Researcher: What is the target, and where does the nanobody sit on it?

Modeller: It is a bulb-type lectin domain-containing protein from Euteleosteomorpha, possibly a single domain of it. The site combines strands with neighbouring loops. Every structure here is predicted, and every binding outcome is inferred from those structures without measurement.

Researcher: The target sequence is: MSKNYLSKNDELRKGDYLLSNNREFKAVFQDDGNFVIYGWKPVWHSDTADMHAVRVCMQSDCNLVMYTRDSKPLWHTNSAKDTCNMCRLHLTDEGKLVVSREYDEIWNSSNSKGMK

The starting nanobody is: QVQLVESGGGLVQAGGSLRLSCAASGFTFSVGPMGWYRQAPGKQRELVAAISSSGGTDYADFVKGRFTISRGNAKNTVYLQMNSLSVEDTAVYYCATYEISEETGEESIYWGQGTQVTVSS

Modelled complex:
Amino acid sequence: MSKNYLSKNDELRKGDYLLSNNREFKAVFQDDGNFVIYGWKPVWHSDTADMHAVRVCMQSDCNLVMYTRDSKPLWHTNSAKDTCNMCRLHLTDEGKLVVSREYDEIWNSSNSKGMK
Amino acid sequence: QVQLVESGGGLVQAGGSLRLSCAASGFTFSVGPMGWYRQAPGKQRELVAAISSSGGTDYADFVKGRFTISRGNAKNTVYLQMNSLSVEDTAVYYCATYEISEETGEESIYWGQGTQVTVSS
């Protein structure tokens, strides 16, 4: 069963995806290492194809980070916080990825492609 | 079975206007995203405009503000208002929708039969 969110300390591996609740949008961590939101067409991507990315981790520090097999970080949302008790990544019904800390949105895909 | 029926095509002089309509039926749940594509002779079918179930719109660059996509009150009807038409807009216009499988993540697109739009100079 597909989910629209990724919990703290969970990760996406190649081929894994998030599906919006209205089933209009899919965010796919692709085999080529790109992280792409699809609707009618691609609406956002991390621009990480062919950078050897193997996993995308929703970390306990509220940062979303993409890693190589050797655990070298190669992309992130720059959303780390000094205190982060509850966080998650979710795909909205409007086709946006959002990192939330408790009740607050701290990063979204409409305003950022992330950082390398 | 999802069915899409287009109407409103026809012959129009350059600079004129047409309004296309599409009625969708056969959805099991809520009405999903809807859009318009077009295909001119010898060309590939291309997206013209799309509207999400939440009302968000997207337009091809060639539209240049001349066309407007909208939904009817029941959300199972979509319209394309086409203004300032030129000969280059001559094509068969297709209504479309898609769905993404909850179980597999695979996308399926559904097409109407098309309605001809011909713009004379």

Numbering runs sequentially along each chain, with no antibody scheme. Which residues form the site?

Modeller: The target's strands supply Tyr17, Leu19, Lys26 and Tyr38. Its loops supply Met1, Ser2, Asn22 through Phe25, Gly39 and Trp40.

Researcher: What does Tyr98Pro do in the binder's CDR3?

Modeller: It is predicted to diminish binding greatly. The tyrosine hydrogen-bonds to the backbone of target Glu24 and rests against Glu24, Gly39 and Trp40. Proline lacks both its reach and its hydroxyl, which may explain why the variant has no reliable placement.

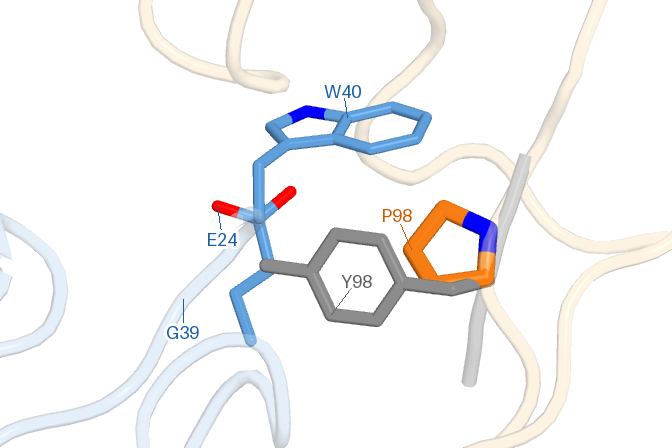
Tyr98Pro laid onto the earlier pose by target Glu24, Gly39 and Trp40, with the old side chain gray, the new orange and target residues blue. The close-ups each come from a single predicted structure, whose polar contacts are dashed; the text goes by what most predictions agree on, which may be fewer bonds.

Researcher: What about Pro33Gly, Ser52Gly and Ser101Gly, one in each CDR?

Modeller: Predicted binding is far weaker. Pro33 lies against target Glu24 and Trp40, while the serines only graze Glu24 and Leu19. The new contacts are uncertain, but three glycines plausibly remove surface and loosen the loops.

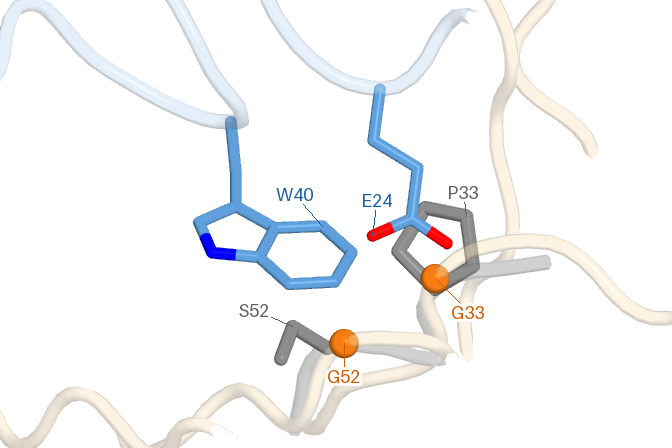
Pro33Gly and Ser52Gly beside target Glu24 and Trp40.

Researcher: And Pro33Asn with Thr97Phe in CDR3?

Modeller: Predicted affinity is much lower, with no dependable binding geometry. Asparagine puts a polar group where proline meets target Trp40, and phenylalanine adds bulk where threonine hardly reaches that residue. Either could be responsible.

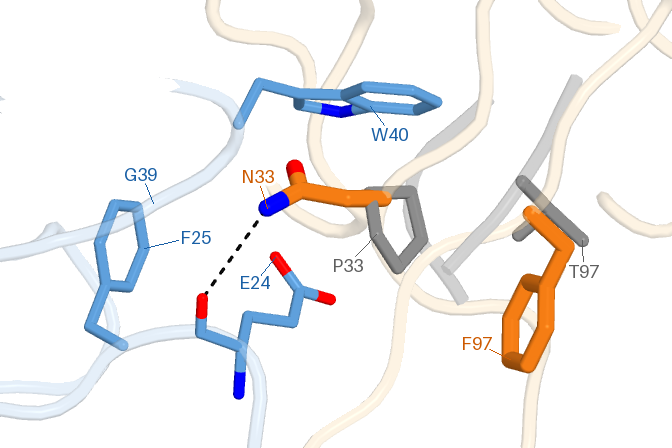
Pro33Asn and Thr97Phe near target Glu24, Phe25, Gly39 and Trp40.

Researcher: How do Ser101Ile and Gly105Trp fare in CDR3?

Modeller: This variant is expected to be a far weaker binder. Ser101 makes little contact, but the Gly105 backbone hydrogen-bonds to target Tyr17 and Lys26. Tryptophan may crowd that close approach, though the complex is too uncertain to show it.

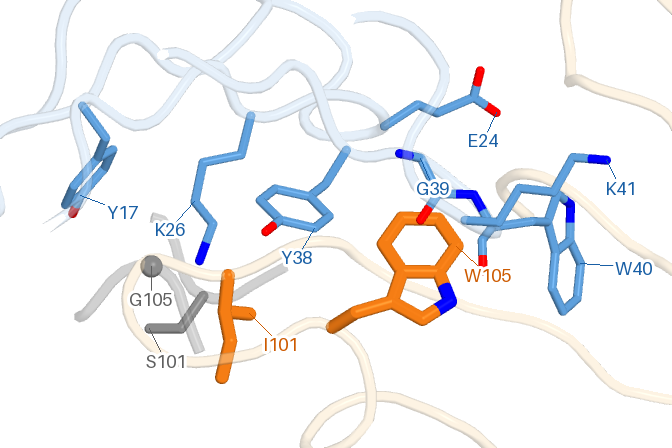
Gly105Trp and Ser101Ile laid onto the earlier pose, with target residues including Tyr17, Lys26 and Tyr38.

Researcher: What if Ser53Thr in CDR2 joins Tyr98Pro and Glu102Arg in CDR3?

Modeller: The variant is predicted to bind much more weakly, and its position is unresolved. Ser53 normally hydrogen-bonds to target Glu24, and Glu102 lies against target Arg23, which might repel another arginine. Tyr98Pro alone already brings a large predicted loss, so the other mutations cannot be judged.

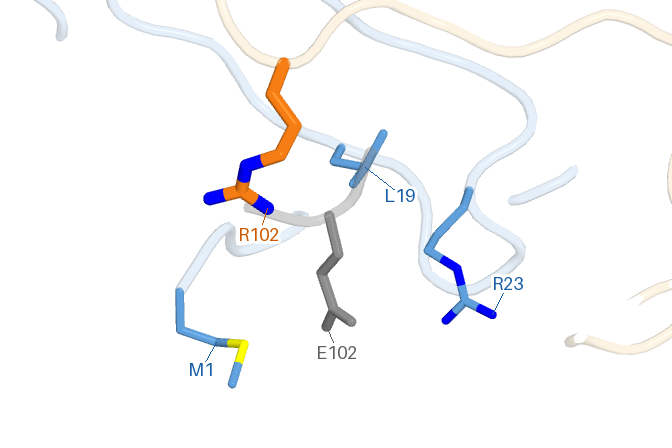
Glu102Arg laid onto the earlier pose near target Met1, Leu19 and Arg23.

Researcher: What does Glu107Gln do in CDR3?

Modeller: It is predicted to boost binding, and this variant becomes the working design. Glutamate only skims target Tyr38 and Gly39, whereas glutamine hydrogen-bonds to the Gly39 backbone. An amide can donate a hydrogen bond where a carboxylate cannot, which probably explains the gain.

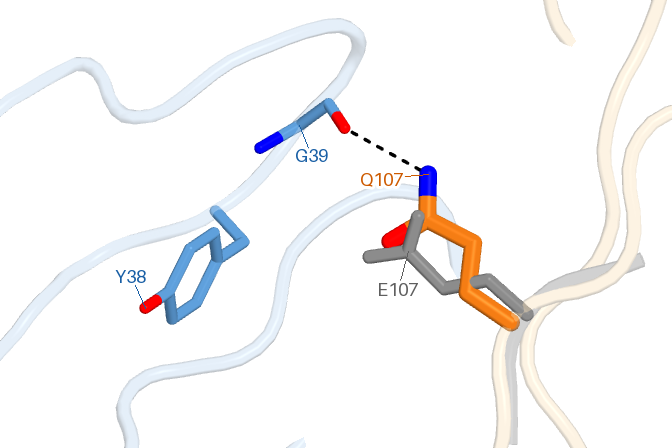
Glu107Gln beside target Tyr38 and Gly39.

Researcher: On that background, what about Tyr98Glu?

Modeller: Predicted affinity is far lower, and no trustworthy arrangement emerges. The aromatic ring against target Gly39 and Trp40 is gone, and a negative charge near target Glu24 may add repulsion.

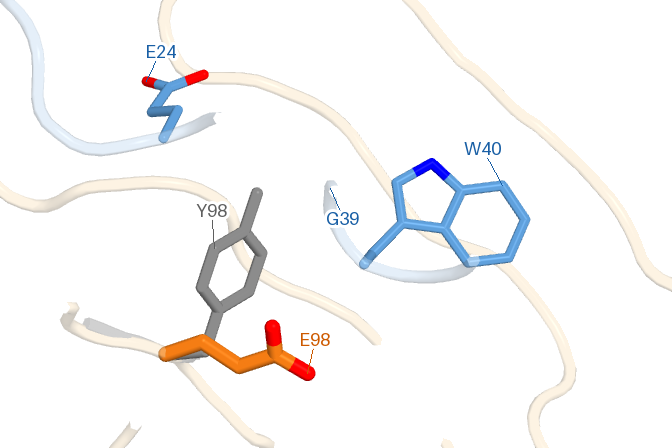
Tyr98Glu with target Glu24, Gly39 and Trp40.

Researcher: And Glu103Asp with Gly105Pro, both in CDR3?

Modeller: Together they are predicted to diminish binding sharply. Glu103 only brushes target Tyr17, while Gly105 bonds to Tyr17 and Lys26 through its backbone. Proline removes a backbone NH and restricts the loop, making it the likelier cause, but the new contacts cannot be assigned.

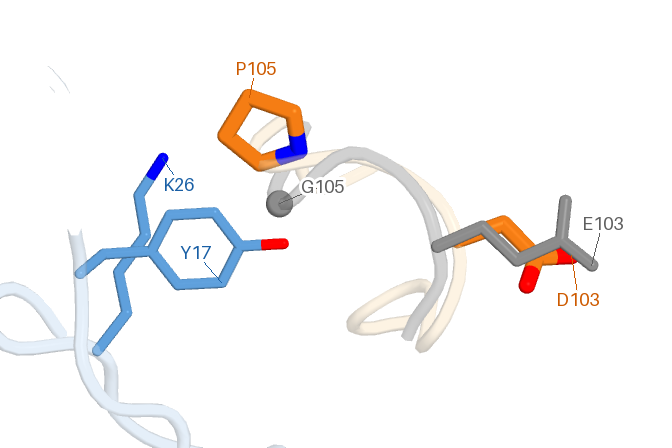
Gly105Pro and Glu103Asp laid onto the earlier pose by target Tyr17 and Lys26.

Researcher: How about Ser52Glu with Tyr98Leu?

Modeller: Predicted binding is much weaker. Glu52 gains contact with target Phe25, and Leu98 still meets Trp40, but the tyrosine's hydrogen bond and its contacts with Glu24 and Gly39 disappear. Hydrophobicity alone may be insufficient at binder position 98, although Glu52 could also contribute.

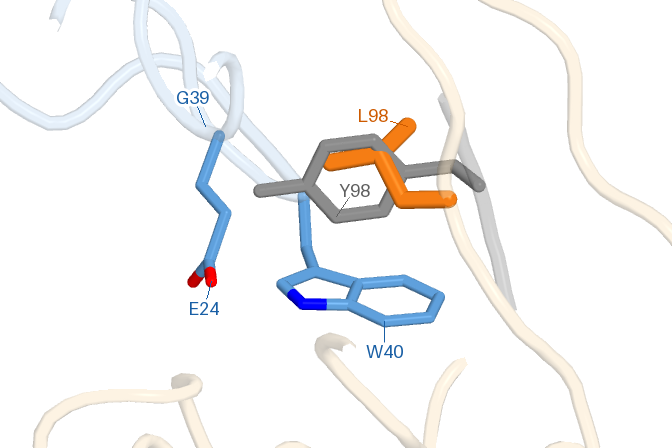
Tyr98Leu with target Glu24, Gly39 and Trp40.

Researcher: What happens with Thr97Val, Gly105Val and Gln107Ser?

Modeller: This is expected to be a much weaker binder, with no settled placement. Serine may be too short for glutamine's bond to target Gly39, and Val105 may disturb the backbone beside target Tyr17 and Lys26. Thr97 has little contact to lose.

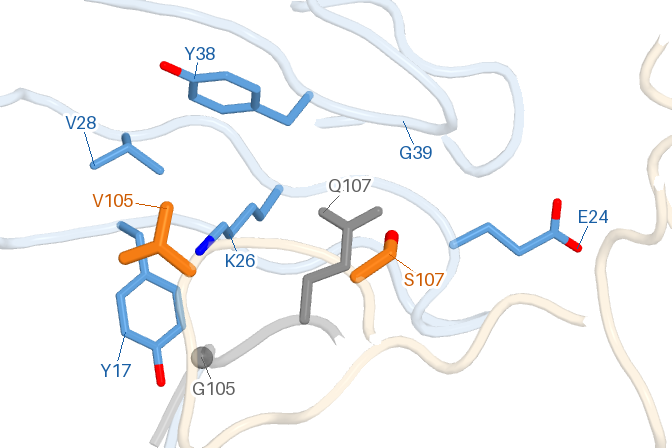
Gly105Val and Gln107Ser laid onto the earlier pose, with target residues including Tyr17, Lys26 and Gly39.

Researcher: And Pro33Ile, Tyr98Ser and Gln107Val?

Modeller: Predicted affinity is far lower. These mutations replace two rings that meet target Glu24 and Trp40, along with the amide that bonds to Gly39. The variant cannot be positioned reliably, and the three effects cannot be separated.

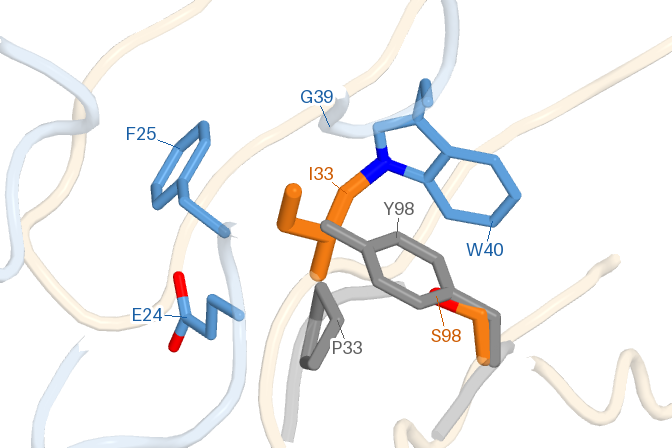
Pro33Ile and Tyr98Ser near target Glu24, Phe25, Gly39 and Trp40.

Researcher: What do Ile100Phe, Ser101Asp and Ile109Phe do in CDR3?

Modeller: The variant is predicted to bind more tightly, so all three enter the working design. Phe100 keeps isoleucine's contacts with target Leu19, Phe25 and Lys26, adds Glu24 and Tyr38, and forms a backbone-to-backbone hydrogen bond with Arg23. Phe109 reaches target Trp40, where isoleucine makes no lasting contact, while Asp101 stays peripheral. The added aromatic surface plausibly helps, but no mutation is isolated.

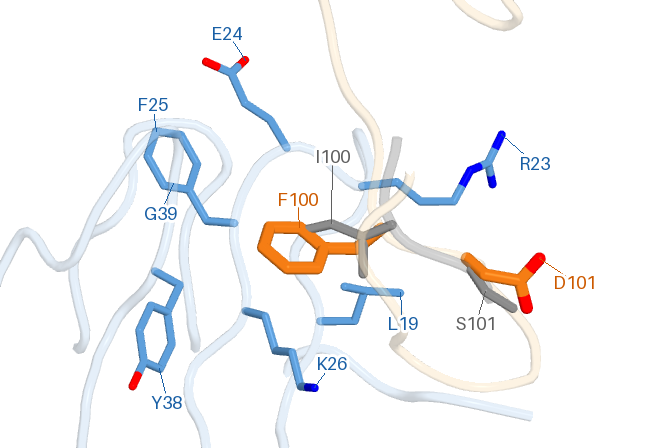
Ile100Phe and Ser101Asp, with target residues including Leu19, Arg23, Phe25 and Tyr38.

Researcher: What about Gly32His in CDR1 with Phe100Ile?

Modeller: Predicted binding is stronger, and this becomes the working design. His32 just grazes target Glu24, and the restored Ile100 gives up phenylalanine's extra contacts. Binder Glu102 gains a backbone hydrogen bond to target Tyr17 and contact with Leu19. However, binder Phe29 leaves target Asn22 and Arg23, and binder Asp58 loses its salt bridge to target Lys41. These mixed changes do not clearly explain the gain.

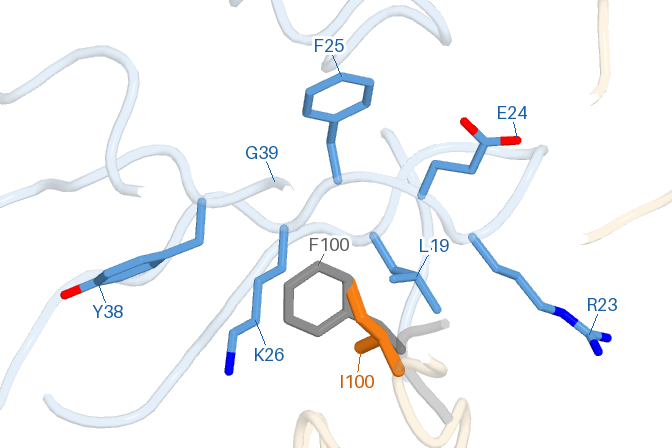
Phe100Ile, with target residues including Leu19, Phe25 and Lys26.

Researcher: How does Ala50Val in CDR2 fare with Glu102Asp and Gln107Leu?

Modeller: The combination is predicted to diminish binding greatly. Val50 still meets target Trp40. Asp102 keeps the backbone bonds to target Ser2 and Tyr17 and the salt bridge with Arg23, but loses Leu19. Leu107 loses the hydrogen bond to target Gly39. The shorter acid and the missing amide are both plausible causes.

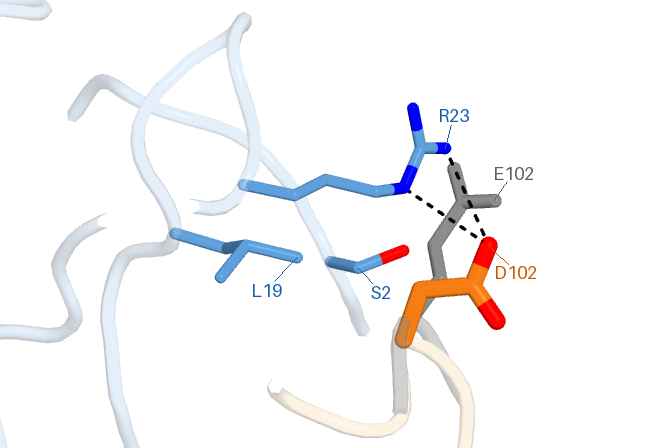
Glu102Asp beside target Ser2, Leu19 and Arg23.

Researcher: What does Gly105Val do alone?

Modeller: Predicted affinity is lower. Valine keeps the backbone bond to target Lys26 but trades the one to Tyr17 for nonpolar contact. Together with the tryptophan and proline variants, this suggests that glycine's small size or flexibility lets the backbone reach both partners.

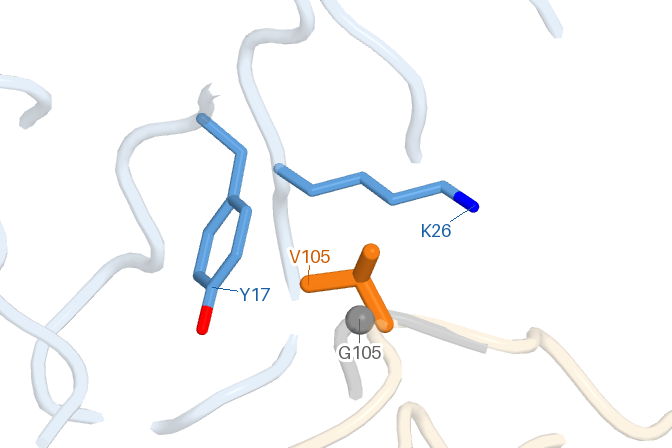
Gly105Val beside target Tyr17 and Lys26.

Researcher: And Ser53Leu, Thr97Ile and Phe109Met?

Modeller: The variant is predicted to bind far more weakly. Leu53 rests against target Asn22 and Glu24 and keeps its backbone bond to Glu24, but serine's side-chain bond is gone. Neither Ile97 nor Met109 stays in contact with target Trp40. The salt bridge from binder Asp58 to target Lys41 returns, apparently without offsetting those losses.

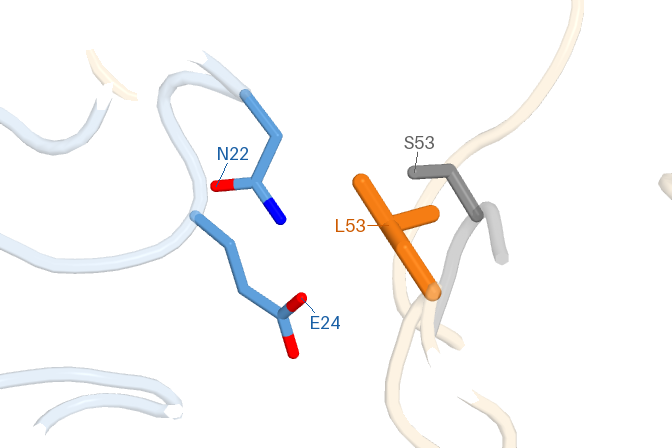
Ser53Leu beside target Asn22 and Glu24.

Researcher: What about Ala96Lys with Tyr98His in CDR3?

Modeller: Predicted binding is much weaker. His98 retains the bond to the target Glu24 backbone and contact with Gly39 and Trp40, but no longer nestles against Glu24. Lys96 swaps alanine's packing against Trp40 for a bond to its backbone. Binder Pro33 and Tyr37 also lose their packing there, and Glu102 loses its bond to target Tyr17. Despite new Trp40 contacts from binder Tyr37 and Asp58, the long lysine may disrupt the fit around that ring.

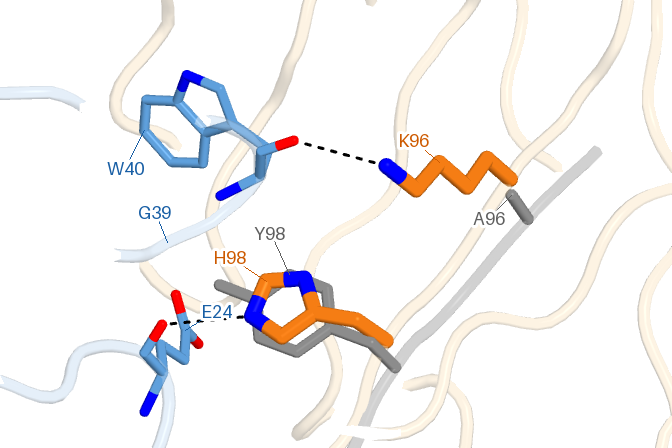
Tyr98His and Ala96Lys with target Glu24, Gly39 and Trp40.

Researcher: Which design ranks best overall?

Modeller: It is the working design carrying Gly32His, Ser101Asp, Glu107Gln and Ile109Phe, with position 100 back at isoleucine. It is predicted to bind far more tightly than the start, and its interface is modelled with confidence. Its sequence is: QVQLVESGGGLVQAGGSLRLSCAASGFTFSVHPMGWYRQAPGKQRELVAAISSSGGTDYADFVKGRFTISRGNAKNTVYLQMNSLSVEDTAVYYCATYEIDEETGEQSFYWGQGTQVTVSS

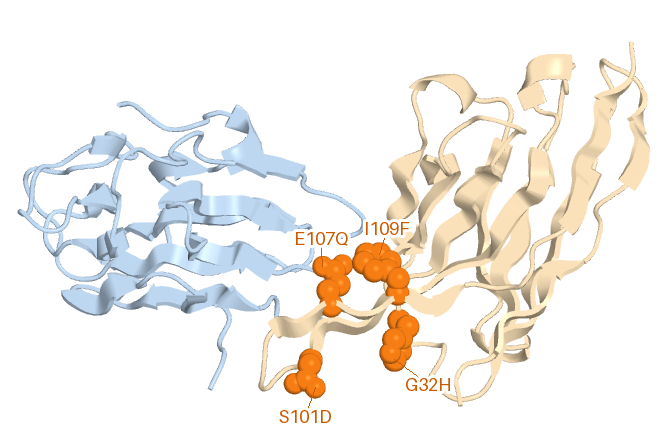
The whole final complex, with the target pale blue, the binder pale orange and side chains that differ from the start as orange spheres.

Researcher: What does this target want from a binder?

Modeller: The predictions favor a largely nonpolar cradle for target Trp40, built from small Ala50 and Ala96, the rings of Pro33, Tyr98 and Phe109, and framework Tyr37 and Leu47. Binder Ile100 adds hydrophobic cover over target Leu19, Phe25 and Lys26.

Around these, they favor hydroxyls at Ser53 and Tyr98 for target Glu24, an amide at Gln107 for the target Gly39 backbone, and a long acid at Glu102 for target Arg23. Gly105 lets the binder's backbone bond to target Tyr17 and Lys26.

The clearest things to avoid are replacing Tyr98 and adding a side chain at 105, since single mutations support both. With evidence only from combinations, the predictions also disfavor replacing Pro33, putting a long charged residue at 96, and removing the hydrogen-bonding side chain at 53 or the aromatic ring at 109.